Editing a minibinder against a bacterial CBS domain-containing protein

The target was a bacterial CBS domain-containing protein: MMKGHARQFMTTRVVVASAETPLAEAARDLARLEISGLPVVDAEGQVVGIVTESDLLNALLEPASVERPISTVMTTPVVTVDEFTPADTIIRLLRERRFHHLPVTRQGVVVGLITPQEVIRYFVRHELPLPPQVA

The starting binder had this sequence: MKNYPKVEKVYEDPEGRVVILRVKKENGVVHEKIFEIFEAYKKEFLGDRKVEAIMYLLGSDKEYAYVRYFVAPEN

Structure prediction before any mutation:
């Protein structure tokens, strides 16, 4: 059983986009910065959606302008968790519906992001004994 | 930092709990060292204040990339 809350697992450096961001620019940022998903926020930092690699791949199947805003391709509604959400809840959300990016919010404003990798790294670092040394 | 575009502060709330900086994009594209650029200017604008979260808004504006720092409360 994993202990902790969202604040302990989340990355606190989150790249976001606005709904008006052109698809081409979002795709460039994802590839160049090696990030796999972009929470979409309003002017106050409130989450309004998310754009993932899967969303971009689906958009590439359409013969539509790459200058269209990401709001036309983003996932909505987006599932978020607050910063005190328990680990068990987070794990269930990441397993269900293939949620691979969970924005962490403080009163709706993005303060972090959780992927399965963040949870696994935290578990390995804090819950597992050190591995045996290789002979 | 001589070859980096200049970073400027565009917002700080009255209690210094949220600070927003921006940097100009090059030809509408986020600089490949965007995180290093913001990090290099972080101490200039925030000093030794502790940051509890960072939001990078890179794609909303054709001219600028933005960072929002969430400053931890003092004590």
């Amino acid at each position: 059983m994993m202990k902790g809350h969202a604040r302990q697992f989340m990355t606190t450096r989150v790249v976001v986009a606005s709904a008006e961001t052109p698809l081409a620019e979002a795709a460039r940022d994802l590839a160049r910065l090696e990030i796999s998903g972009l929470p979409v926020v309003d002017a106050e930092g409130q989450v309004v959606g998310i754009v993932t690699e899967s969303d971009l791949l689906n958009a590439l199947l359409e013969p539509a302008s790459v200058e269209r805003p990401i709001s036309t391709v983003m996932t909505t509604p987006v599932v978020t968790v607050d910063e005190f959400t328990p680990a068990d809840t987070i794990i269930r959300l990441l397993r269900e519906r293939r949620f691979h990016h969970l924005p962490v919010t403080r009163q709706g404003v993005v303060v972090g992001l959780i992927t399965p990798q963040e949870v696994i790294r935290y578990f390995v670092r804090h819950e597992l004994p050190l591995p045996p040394q290789v002979a | 930092m001589k070859n980096y575009p200049k970073v400027e502060k565009v917002y700080e709330d009255p209690e210094g709990r949220v600070v927003i900086l921006r940097v100009k994009k090059e030809n509408g594209v986020v600089h490949e060292k965007i995180f290093e650029i913001f990090e290099a200017y972080k101490k200039e604008f925030l000093g030794d204040r502790k940051v509890e979260a960072i939001m990078y808004l890179l794609g909303s504006d054709k001219e600028y990339a933005y960072v929002r720092y969430f400053v931890a409360p003092e004590n």

Every structure and binding verdict I describe came from prediction rather than measurement.

The first design made the edit R68V, and predicted affinity for the target was sharply reduced. R68, on the binder's fourth strand, had hydrogen-bonded to the backbone of target A43 and E44. With valine, no reliable bound arrangement emerged. I infer that reaching this target loop mattered, since valine's side chain is short and cannot donate hydrogen bonds. The starting binder remained the incumbent, the best design so far and the base for further edits.

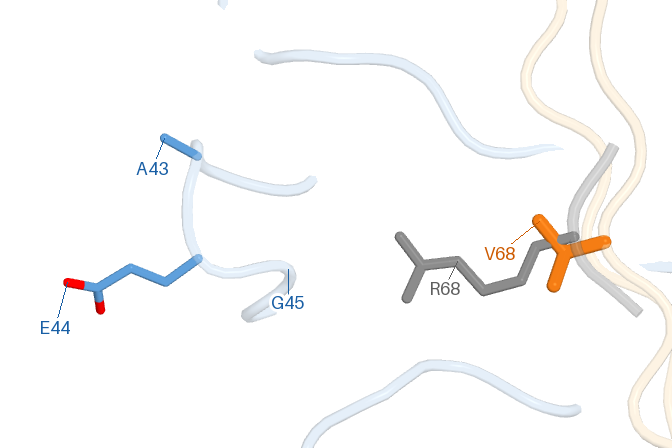
R68V near target A43, E44 and G45, with the old side chain gray, the new one orange and target residues blue. Here and below, any dashes link polar atoms that lie close in one sampled model; the discussion ignores those that don't recur across predictions.

Next came L57N, a mutant expected to bind more avidly than the incumbent. On the binder's third strand, leucine had rested against target V16 and A17. Asparagine kept the V16 contact and hydrogen-bonded to target S18, so a small amide probably suited this partly polar spot. Binder M55 also picked up target V14 and V111, while binder Y56 lost target R13. L57N was carried forward.

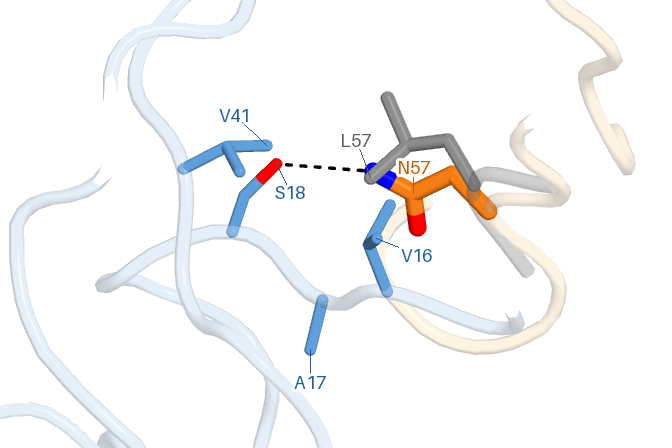
L57N beside target V16, A17 and S18.

My read on Y56L, S60P and F70Y together was a probable loss in affinity. Binder positions 56 and 70 kept their partners. In a binder loop, however, S60 had hydrogen-bonded to target S18 and T21, whereas proline, lacking both a hydroxyl and a backbone NH, merely leaned on target E20. That may explain the loss, though no edit was isolated.

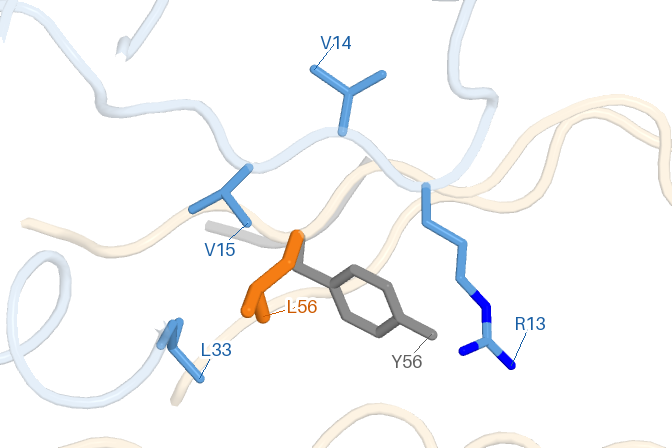
Y56L with target R13, V14, V15 and L33.

Against the incumbent, M55Q roughly tied on predicted affinity. This third-strand methionine had lain against target V14, V110 and V111. Glutamine instead touched target V16 and hydrogen-bonded to the backbone of G45 and V110. It looked like an even trade of greasy contact for polar bonds, and the incumbent stayed.

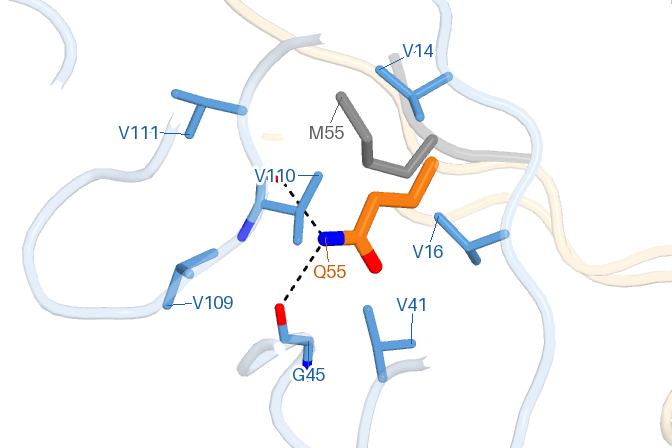
M55Q among target V14, V16, G45, V110 and V111.

Taken on its own, E39D appeared binding-neutral in the model. Glutamate, on the binder's first helix, had no lasting partner, while the shorter aspartate formed a salt bridge with target R13. Pairing charges costs them some surrounding water, which may have cancelled the benefit. The edit was not adopted here.

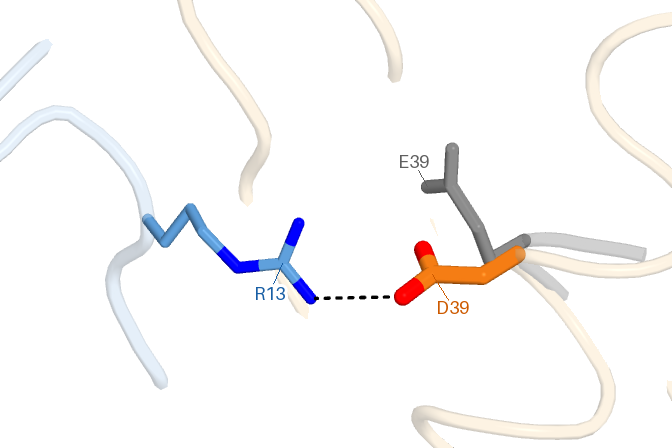
E39D next to target R13.

Computed affinity after F35P, E39D and M55Q stood above that of the incumbent. Binder D39 again paired with target R13, and binder Q55 again bonded to the target backbone. In the binder's first helix, F35 had covered target V15 and L33, while proline made no persistent contact. Since the other two edits had each tied alone, the gain could reflect proline or the combination; the contacts don't settle it. All three entered the new incumbent.

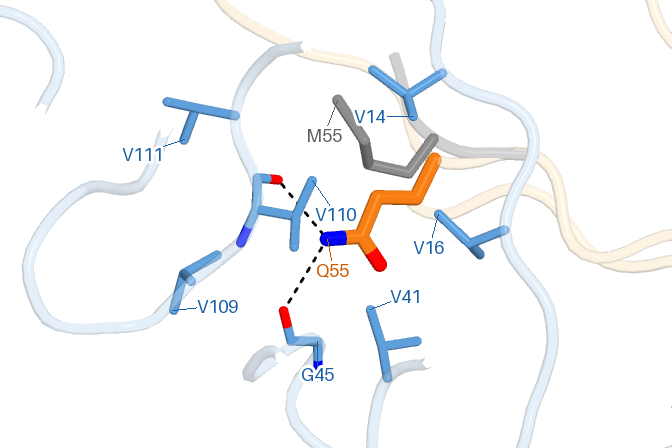
M55Q with target V16, V41, G45 and V110.

After Y56K, predicted affinity fell steeply. Binder Y56 had paired its third-strand backbone with target V14 and V16, while lying against target R13 and V15 and hydrogen-bonding to R13. The lysine variant could not be placed with confidence and was dropped. Plausibly, it suffered both from losing the ring and from bringing positive charge near an arginine.

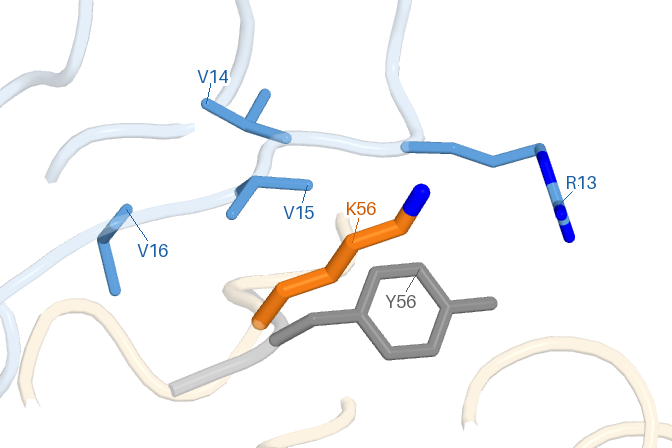
Y56K laid onto the earlier design's pose, with target R13 through V16.

The mutant combining P35Y, Q55W and N57Y was expected to bind far less avidly than the incumbent. Binder Y35 gained contact with target R13, and binder W55 spread over target V16, V41 and G45. Yet tryptophan kept only the V110 hydrogen bond, losing the one to G45, and binder Y57 lacked asparagine's bond to target S18. Added bulk seemed a poor substitute for those bonds, though I can't blame any single edit.

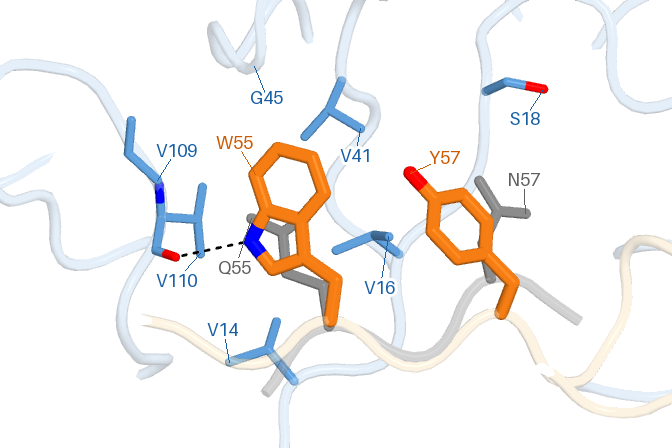
Q55W and N57Y near target V16, S18, V41, G45 and V110.

I read E32L, I54M and Y56F as probably making no real difference to affinity. Binder position 32, in the first helix, shifted from target R32 to L33. On the third strand, binder M54 and F56 preserved the backbone pairing and side-chain packing, although phenylalanine lost the hydrogen bond to target R13. This suggested that tyrosine's hydroxyl was dispensable, at least in this company. The incumbent held.

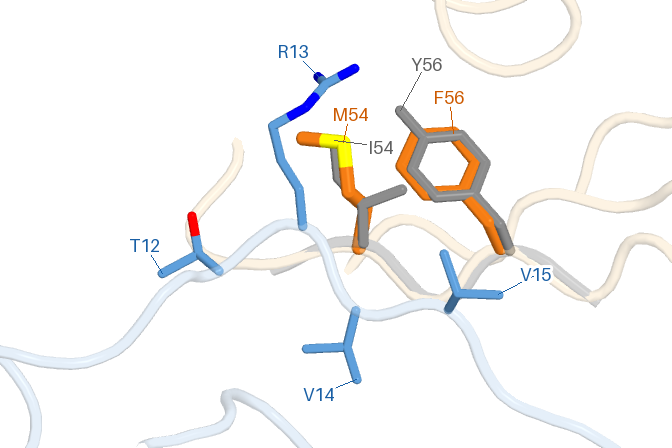
Y56F and I54M along target T12 through V15.

The variant with P35K, A53M and L58A lost heavily to the incumbent on modelled affinity. Third-strand A53 had touched target V111, and methionine reached M10 and T12 as well. Binder K35 only grazed the target, as did loop position 58 before and after. Binder Q55 lost its bond to target G45, so perhaps methionine nudged the strand, but the edits weren't separated.

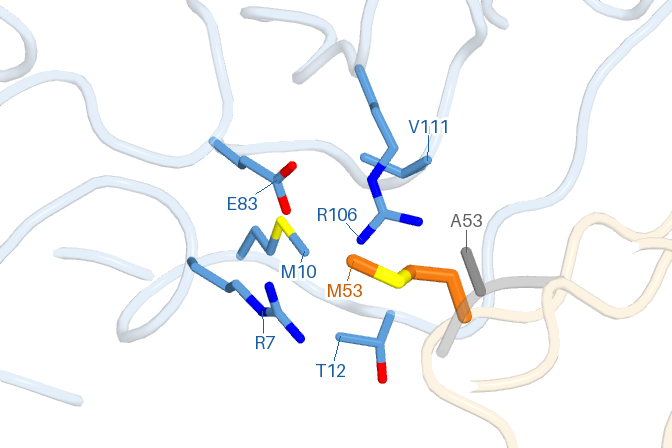
A53M amid target M10, T12, R106 and V111.

Taken together, Q55E, L58Q and R68K appeared to disfavor binding strongly in the prediction. There was no trustworthy complex to inspect. Binder L58 had only brushed the target, but Q55 and R68 had both bonded to its backbone. Charged glutamate cannot donate hydrogen bonds as glutamine does, and lysine lacks arginine's broad, forked tip. Either might have hurt, and none of the three was kept.

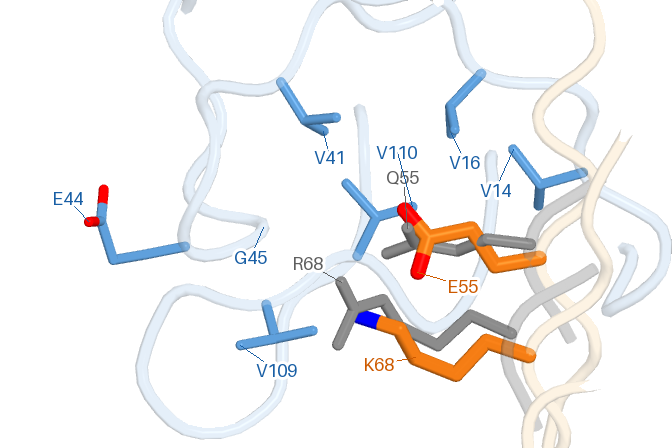
Q55E and R68K near target V16, E44, G45 and V110.

Predicted affinity after R68E stood far below the incumbent's. Arginine had bonded to the backbone of target A43 and lain against E44; glutamate held on to nothing. Binder S60 gained bonds to target S18 without rescuing the design. The likely trouble was losing a donor and putting negative charge beside an acidic loop.

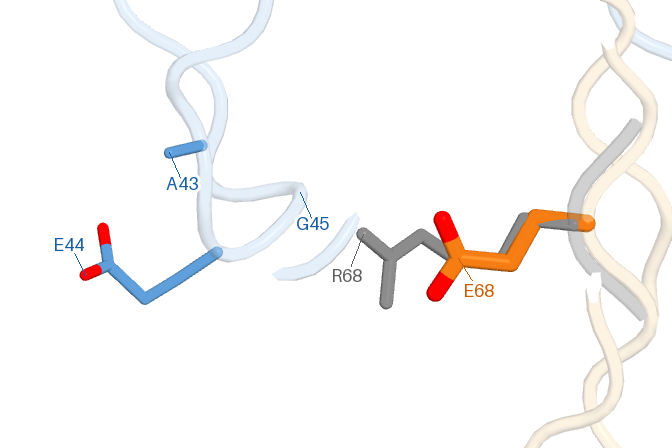
R68E facing target A43, E44 and G45.

With Q55F, computed affinity for the target was greatly reduced. Phenylalanine touched target V14, V16, V41 and V110 but gave up glutamine's hydrogen bonds, and binder F70 lost target V109. Nonpolar methionine had earlier matched glutamine, so missing bonds seem an incomplete explanation. I suspect a rigid ring fitted poorly where a slender, flexible chain could settle. Glutamine stayed.

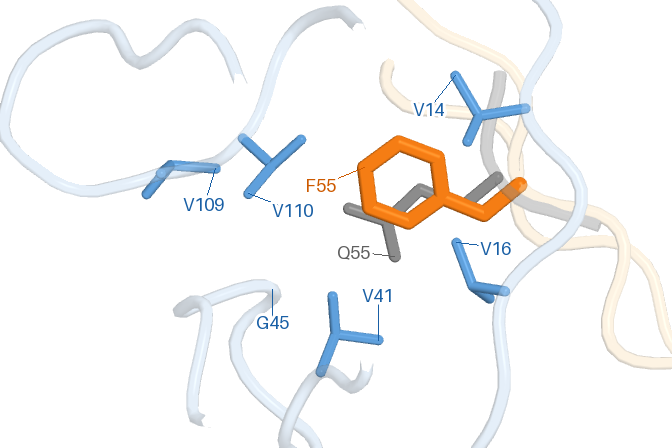
Q55F among target V14, V16, V41 and V110.

The I54V mutant was expected to bind about as avidly as the incumbent. Valine lost isoleucine's contact with target R13 but retained the backbone hydrogen bonds to target T12 and V14. This position therefore seemed to work mainly through its backbone. The incumbent kept isoleucine.

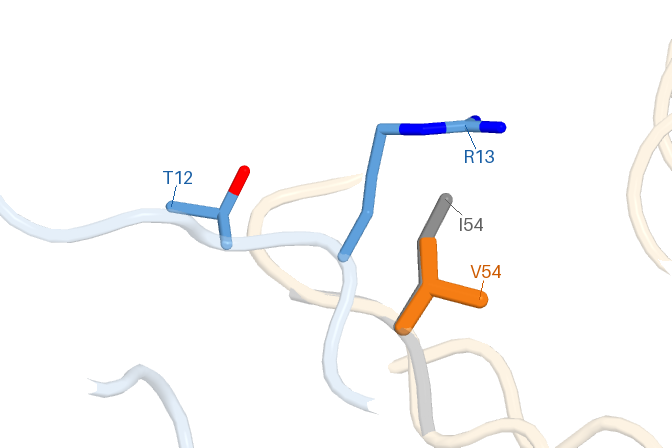
I54V beside target T12 and R13.

My read on Y56R was a large predicted loss in affinity. Where tyrosine had rested on target R13 and V15, arginine yielded no dependable bound structure and was set aside. This echoed lysine, strengthening the inference that a positive side chain cannot replace the ring beside target R13.

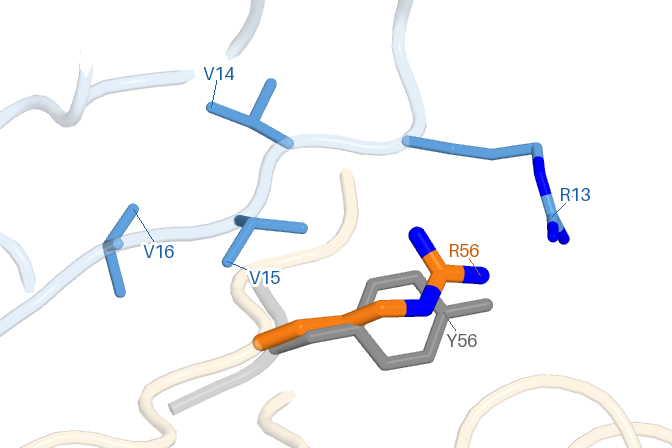
Y56R laid onto the earlier design's pose, with target R13 through V16.

Against the incumbent, the E52L, Q55M and F70W variant lost badly on predicted affinity. On the binder's third strand, leucine gave up E52's salt bridge with target R106 and scarcely reached target T12. Methionine touched target V16 and V110 without glutamine's hydrogen bonds, and fourth-strand W70 added target V111 to its V109 contact. Because methionine had been tolerated before, I suspect the broken salt bridge or the larger ring, but neither was tested alone.

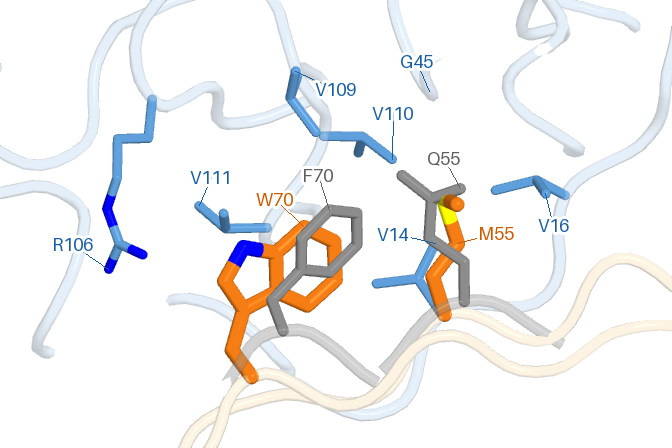
Q55M and F70W near target V16, V109, V110 and V111.

The best design thus carried F35P, E39D, M55Q and N57 from the L57N edit, and was predicted to bind far better than the start, with a confidently modelled interface: MKNYPKVEKVYEDPEGRVVILRVKKENGVVHEKIPEIFDAYKKEFLGDRKVEAIQYNLGSDKEYAYVRYFVAPEN

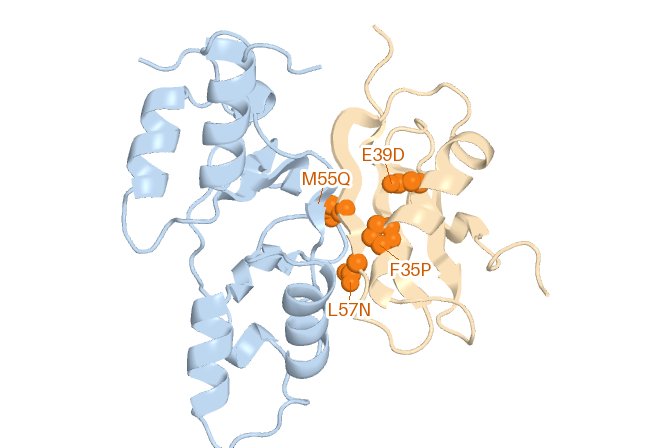
The whole final complex, target pale blue and binder pale orange, with side chains that differ from the start as orange spheres.

So what did this target want? The predictions favored a binder strand pairing through positions 54 and 56 with the backbone of target T12, V14 and V16. Position 54 tolerated several nonpolar side chains, while 56 fared best with an aromatic ring. They favored a slender glutamine or methionine at 55, asparagine at 57 to meet target S18, and arginine at 68 to reach the target's A43 and E44 loop. The best design also paired acids at 39 and 52 with target R13 and R106, and set A53 and F70 against target valines, though the individual value of these contacts, like that of P35, was not established.

The predictions argued against positive charge at 56, a bulky ring at 55, and giving up arginine at 68. Simply touching more of the target was no guarantee of better predicted binding.